# An antibody Fv against a DUF3168 domain protein

The target was a DUF3168 domain-containing protein from Eubacteriales.

Target sequence: MDNQINDLIKRLRLSSTLGGIKFALAYPYSRRPCTLSSRVAVIVPESMELESIGVDCLDYAGKAAIGINLFSPYRLGSPSAFDTMQKIVEQAITPMVTKIYVSPLETDESTECYRLKAVLTFDVDLSKEEENE

Starting heavy-chain and light-chain variable domains: VH: EVQLVQSGAEVKKPGESLKISCKASGYRSSYYYRGWVRQMPGKGLEWMGIIGDSDSNKRYSPSFQGQVTISADKSISTAYLQWSSLKASDTAMYYCARGDLLTIAMDYWGQGTLVTVSS VL: DIQMTQSPSSLSASVGDRVTITCQASQDTSGHLNWYQQKPGKAPKLLIYDADTLETGVPSRFSGSGSGTDFTLTISSLQPEDIATYYCQQDNSRSPFTFGQGTKVEIK

Computed backbone of the complex, before any changes:
């Protein structure tokens, strides 16, 4: 799970088309009152839904979701927020991603930002071997 | 304790191949990159490129694209820098450093590997 | 690509002096700027990241400021152990993560 999230973040952070975006991991109690000077994208583990995949009930598989929460300052305009999210989604797509949902544009008065959220869903199988380190 | 241990100094001739290593320990590699930095004798720092814990997430400086290969072996926590054909101008100190997942900032550095390329 | 130009190339100052080093980017870095210290014969050491955030264990006499294209590293009271070359680095992914050319700091 952490590997998929961190590999996504690495891909986004190293992308030349996403320059100027600050990336952050969501911490449960992290918040920032703001007038943001730049775009911020907060990556968050969203959910995991698992079901037994065998008669022995020891093997579990299902879906997991990662959220990408874009905060784009009002001064940059609402069309810029959607264009930015489109570029983020384009860099986030891999064969492991099975579904992408992008929320309607919202406003956030406390941060003076437009907000867009992308939710990326991918398959997980807990019976697979995990890599050390 | 976080450690980056680089392979030892090398003395080579022009045209020879070389692969130097950087073994990491003491941290979870998925939260970091490995970066390579060149410092020619008496000169400043040059960013060469960066790699995650596998080859799928890497980026080269244009000055070094096609001149070197950066790779990683996750199973032994080791990053590599290699040349297929060394030049005298490759004589330099090569540092390996750990870069943060989000900020890229290089907070831990290896001891350096001195590469000397001469006839 | 974003070019990083440091000023001055070298300086000499007395113990206790306030030292200021500037770093100018050819394009907006969006605050993606780091500062490093390299003492003779040693690997570099991270001082500041995100333009103004002090790395753990770095003395509080070091500070960073700036935004956009113009950045400053300040040593509020120079100490003998601060003799080093200082480098800025931009890490906006729009461009390679290049270093400035360095600023050598010496004691008079």

The site ran along a target helix from D2 to L14, through a loop containing G19 and G20, and into a strand at K22 to A24. Numbering is sequential along each chain, not by an antibody scheme. All structures and outcomes here were computed, and no affinity was measured.

## The helix and its margins

The first variant, heavy-chain S30G and D53I, was predicted to bind worse than the start. Glycine kept the backbone hydrogen bonds to target N6 and K10 but lost serine's additional bond to N6. Isoleucine gave up the salt bridge to target K10, and new hydrogen bonds from heavy-chain S54 apparently did not compensate.

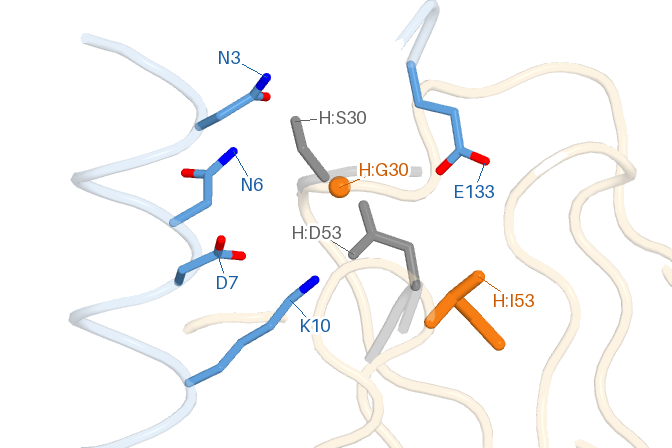
Heavy-chain S30G and D53I near target N6, D7 and K10, with old side chains gray, new ones orange and target residues blue. The close-ups each come from a single predicted structure, whose polar contacts are dashed; the text goes by what most predictions agree on, which may be fewer bonds.

Heavy-chain R28N, Y31S, I50L and N57D together underperformed badly in silico, giving no reliable pose. The original residues had engaged target D2, N6, L14 and K10. Losing the salt bridge from R28 to target D2 may have mattered, but no swap was isolated.

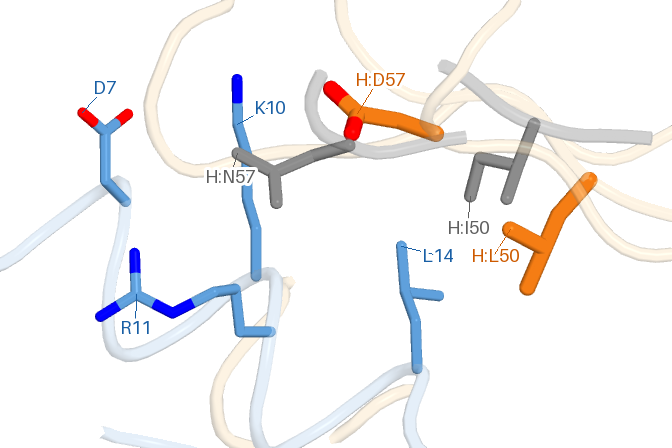
Heavy-chain N57D and I50L with target D7, K10, R11 and L14.

Light-chain D50G with N92Y was predicted to diminish binding sharply, and the complex could not be placed with confidence. D50 had only grazed target K22, whereas N92 lay against target G19 and hydrogen-bonded to the G20 backbone. Tyrosine may have been too bulky for that close approach.

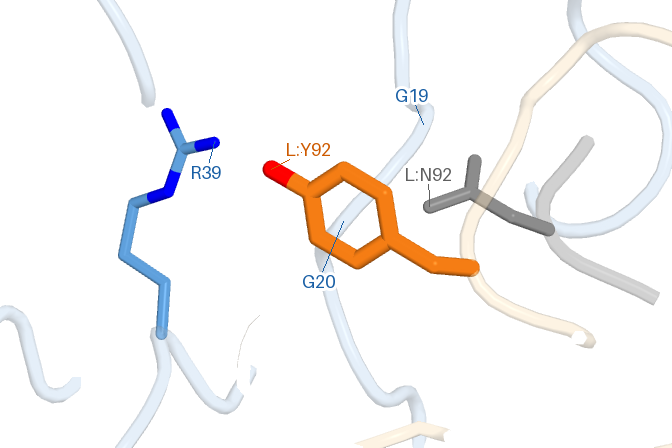
Light-chain N92Y with target G19, G20 and R39.

Heavy-chain S29Y and T103Y left predicted binding essentially unchanged, so the start remained the running best. Y29 reached the target's terminal E133 through packing and a backbone hydrogen bond, to no evident benefit. Y103, like the threonine, only brushed target R13.

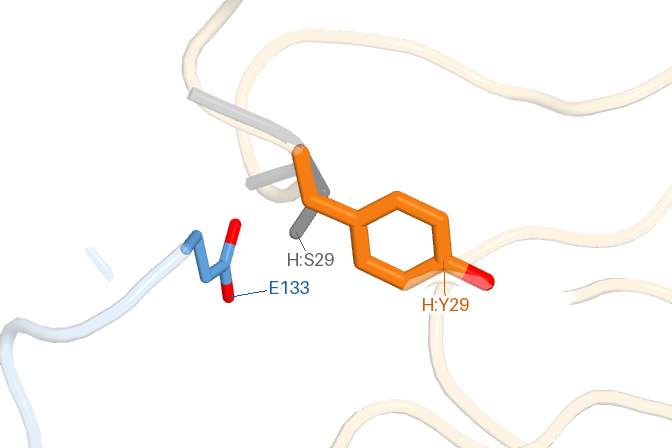
Heavy-chain S29Y with target E133.

## The helix end, loop and strand

A variant combining heavy-chain Y33W and I104F with light-chain H32F and R94L was predicted to bind worse. The heavy-chain aromatics kept their predecessors' partners, while F32 packed against target G20 to K22 and L94 against target G19. Light-chain S93 and F97, however, lost their packing on target L14, suggesting that the added bulk disturbed the fit there.

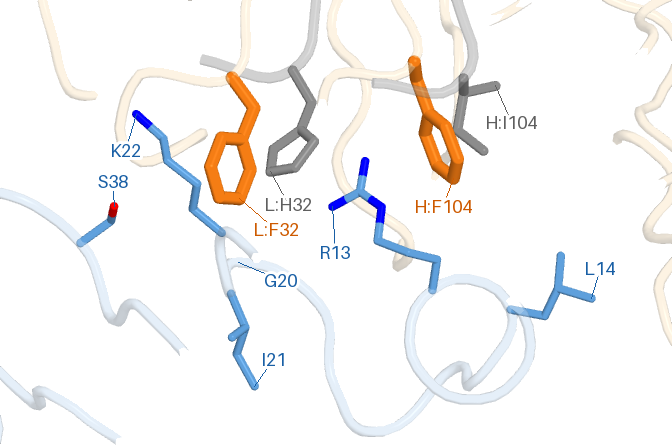
Light-chain H32F and heavy-chain I104F with target R13, L14, G20, I21 and K22.

Heavy-chain Y31D with light-chain H32D outperformed the start in silico and became the running best. Where histidine had hardly reached target K22, D32 formed a salt bridge, a plausible source of the gain. D31 traded tyrosine's hydrogen bond to target D2 and packing on N6 for a hydrogen bond to N6, while heavy-chain S30 lost one to that residue. The two contributions could not be separated.

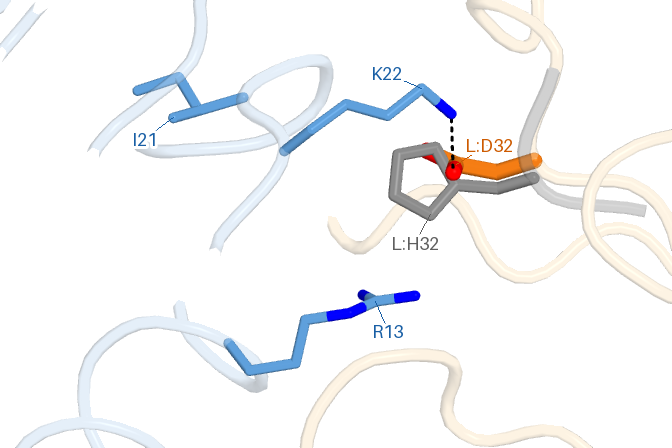
Light-chain H32D with target R13, I21 and K22.

## The surfaces around target K10 and R13

With heavy-chain Y33F and N57H added, the running best was predicted to bind far worse. Y33 had packed against target K10 and L14, and N57 against K10. No dependable pose emerged to show why such modest changes cost so much.

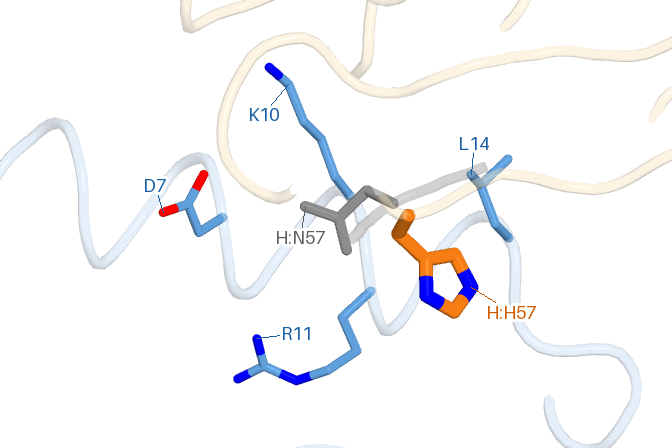
Heavy-chain N57H, overlaid on the earlier pose, with target D7, K10, R11 and L14.

Heavy-chain L101F, L102M and T103V, plus light-chain D50N, also greatly underperformed in silico, with no trustworthy pose. T103 and D50 had been peripheral, but L101 had rested on target I9 and K10, and L102 on F23. Reshaping both leucines may have spoiled a snug hydrophobic fit.

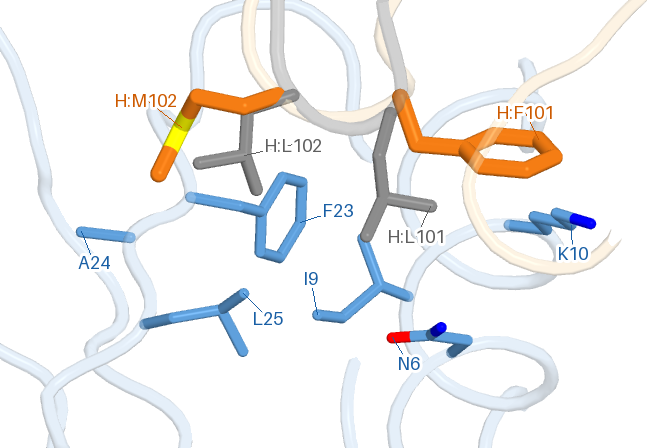
Heavy-chain L102M and L101F, overlaid on the earlier pose, with target N6, I9, K10 and F23 to L25.

Heavy-chain Y32W and R59Y with light-chain D50G and S93T were predicted to diminish binding severely, leaving the pose unresolved. Y32, R59 and S93 had all made hydrogen bonds involving backbone atoms, to target K10, L14, and R13 and S15, respectively. Such bonds need close spacing, which bulkier groups may have upset.

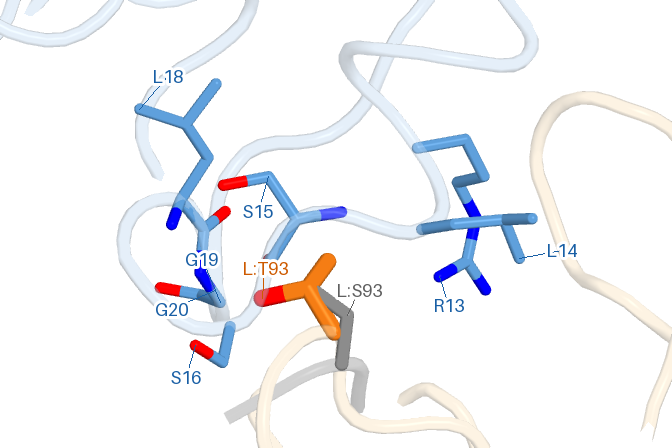
Light-chain S93T, overlaid on the earlier pose, with target R13 to S16 and L18 to G20.

For heavy-chain S29G with N57S, predicted binding was again far worse and the pose uncertain. S29 had only skimmed target K10, while N57 had packed against it. Less cover for the lysine or a floppier loop might have been responsible, but the contacts did not settle it.

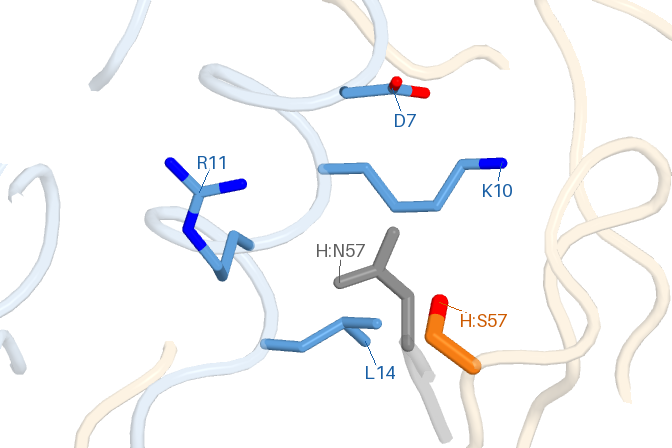
Heavy-chain N57S with target D7, K10, R11 and L14.

Heavy-chain Y32K, D53P and L102V with light-chain S93Y underperformed by a wide margin in silico and yielded no convincing pose. These swaps removed the acid paired with target K10, introduced a positive charge nearby, shortened the side chain on target F23 and enlarged the one beside target L14. Any could have contributed.

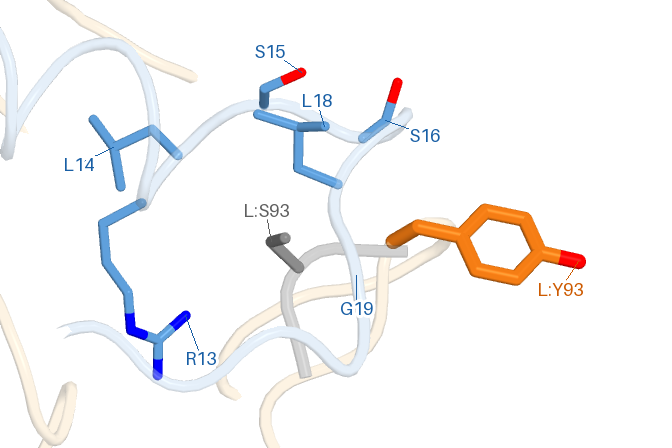
Light-chain S93Y, overlaid on the earlier pose, with target R13 to S16, L18 and G19.

Pairing heavy-chain L102R with light-chain S30D was predicted to weaken binding greatly, with no reliable placement. S30 had made a backbone hydrogen bond to target K22. L102 had packed on target F23 and hydrogen-bonded to R13 through its backbone, so arginine probably put charge in a hydrophobic spot next to another arginine.

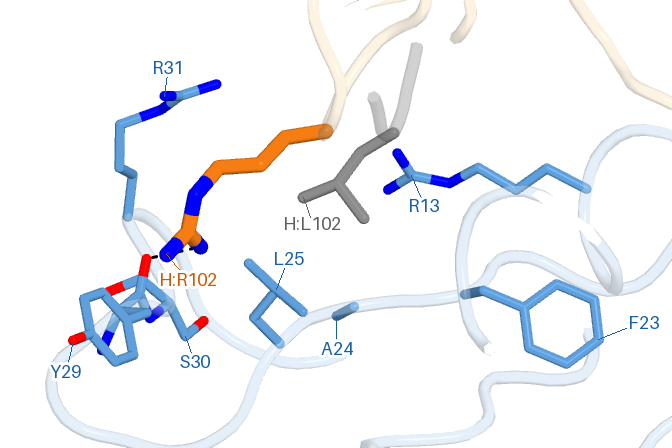
Heavy-chain L102R with target R13, F23, A24 and L25.

## The second heavy-chain loop and its neighbors

Heavy-chain Y33F and N57H, now with light-chain E55Q and R94A, were predicted to boost binding, making this variant the running best. F33 added target R13 to its packing on K10 and L14, and H57 spread across target D7, K10 and R11. Heavy-chain Y32 and R59 lost hydrogen bonds, but heavy-chain D53 no longer crowded the like-charged target D7.

The same heavy-chain pair had fared far worse alone, so one or both light-chain swaps made the difference. The contacts did not explain how: position 55 had no steady target contact, and position 94 only grazed target S16 and G19, before and after.

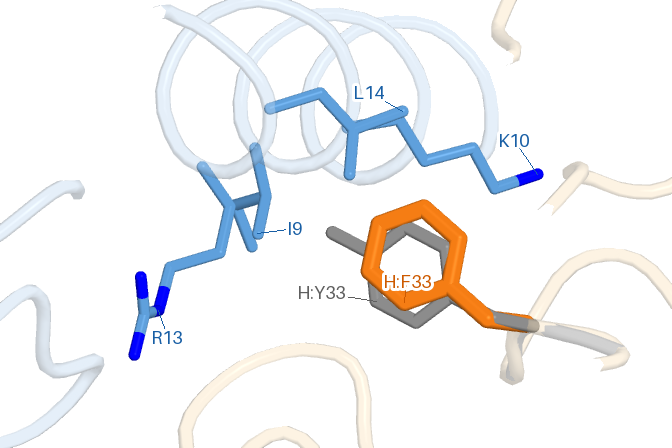
Heavy-chain Y33F with target I9, K10, R13 and L14.

## The patch between helix and strand

Heavy-chain S30D, H57Y, L101G and L102I were predicted to bind far worse than the new running best, without a credible pose. S30 and H57 had contacted the target helix, and L102 had covered target I9, F23 and A24. Glycine removed the side chain lying on target N6, I9 and K10, one likely cost among several.

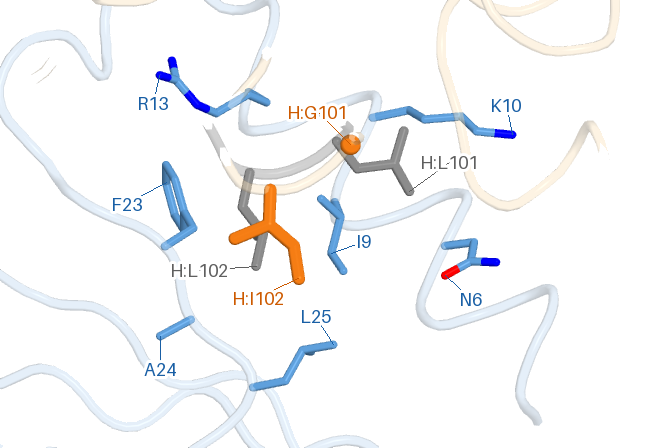
Heavy-chain L102I and L101G, overlaid on the earlier pose, with target N6, I9, K10, R13, F23 and A24.

Heavy-chain R28L, L102D and I104V with light-chain D32T likewise underperformed heavily in silico, and no firm pose was found. The variant gave up the salt bridges to target D2 and K22, trimmed the side chain against target R13 and put an acid at the hydrophobic patch. Each was a plausible liability.

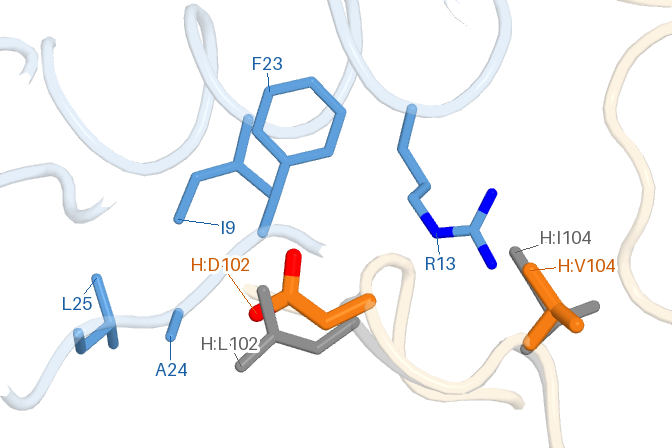
Heavy-chain L102D and I104V, overlaid on the earlier pose, with target I9, R13 and F23 to L25.

Heavy-chain S30R, L101I and L102W with light-chain T29N were predicted to diminish binding greatly. I101 kept leucine's partners, W102 additionally reached target I5, L25 and I43, and N29 made no steady contact. R30 gained salt bridges to target D7 and E133 but lost the bond to N6 and approached the like-charged K10, while heavy-chain H57 slipped off target R11. Repulsion may have contributed, though the extensive contacts did not explain so large a drop.

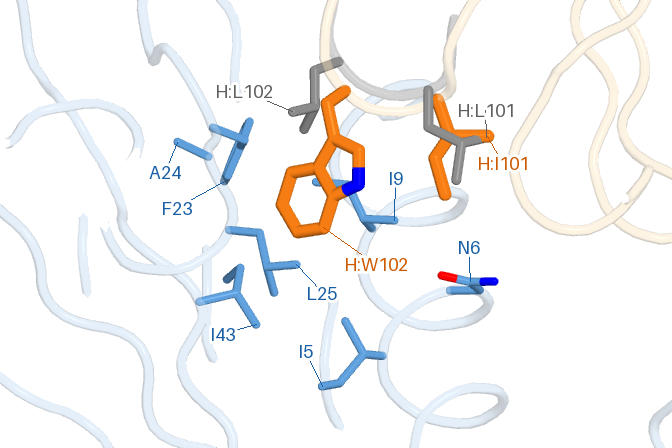
Heavy-chain L102W and L101I with target I5, I9, F23, A24, L25 and I43.

## What the target wants

The best design carried heavy-chain Y31D, Y33F and N57H with light-chain H32D, E55Q and R94A. It had a confidently modelled interface and was predicted to bind better than the start.

Final sequences: VH: EVQLVQSGAEVKKPGESLKISCKASGYRSSDYFRGWVRQMPGKGLEWMGIIGDSDSHKRYSPSFQGQVTISADKSISTAYLQWSSLKASDTAMYYCARGDLLTIAMDYWGQGTLVTVSS VL: DIQMTQSPSSLSASVGDRVTITCQASQDTSGDLNWYQQKPGKAPKLLIYDADTLQTGVPSRFSGSGSGTDFTLTISSLQPEDIATYYCQQDNSASPFTFGQGTKVEIK

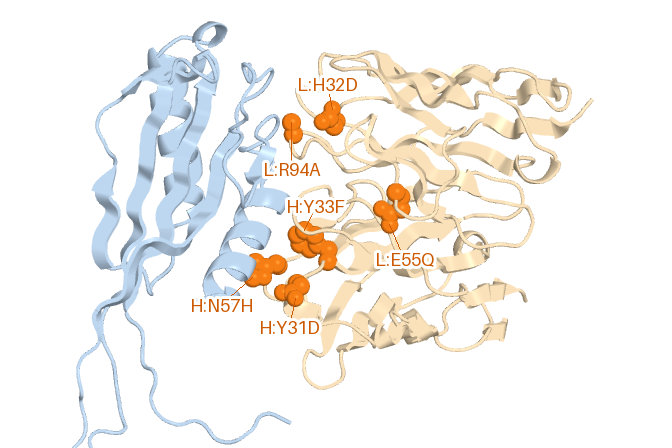
The final complex, with the target pale blue, the binder pale orange and changed side chains as orange spheres.

Since swaps always came in groups, single-position preferences remain inferences. The predictions favored complementary charges along the site: heavy-chain R28 for target D2, heavy-chain D53 for K10 and light-chain D32 for K22. Heavy-chain D31 hydrogen-bonded to target N6 and was tolerated despite lying near D2.

They also favored moderately sized hydrophobic groups, especially heavy-chain L101 and L102 over target I9, F23 and A24; every variant replacing L102 fared far worse. Heavy-chain I104 and I50 covered target R13 and L14, while heavy-chain F33 and H57 suited the helix when accompanied by light-chain Q55 and A94. Compact polar residues, heavy-chain S30 and light-chain N92 and S93, supplied close hydrogen bonds to the helix and loop.

The predictions argued against charge at the hydrophobic patch, bulk at light-chain 92 and 93, abandoning the salt bridges, and enlarging side chains merely to add contacts.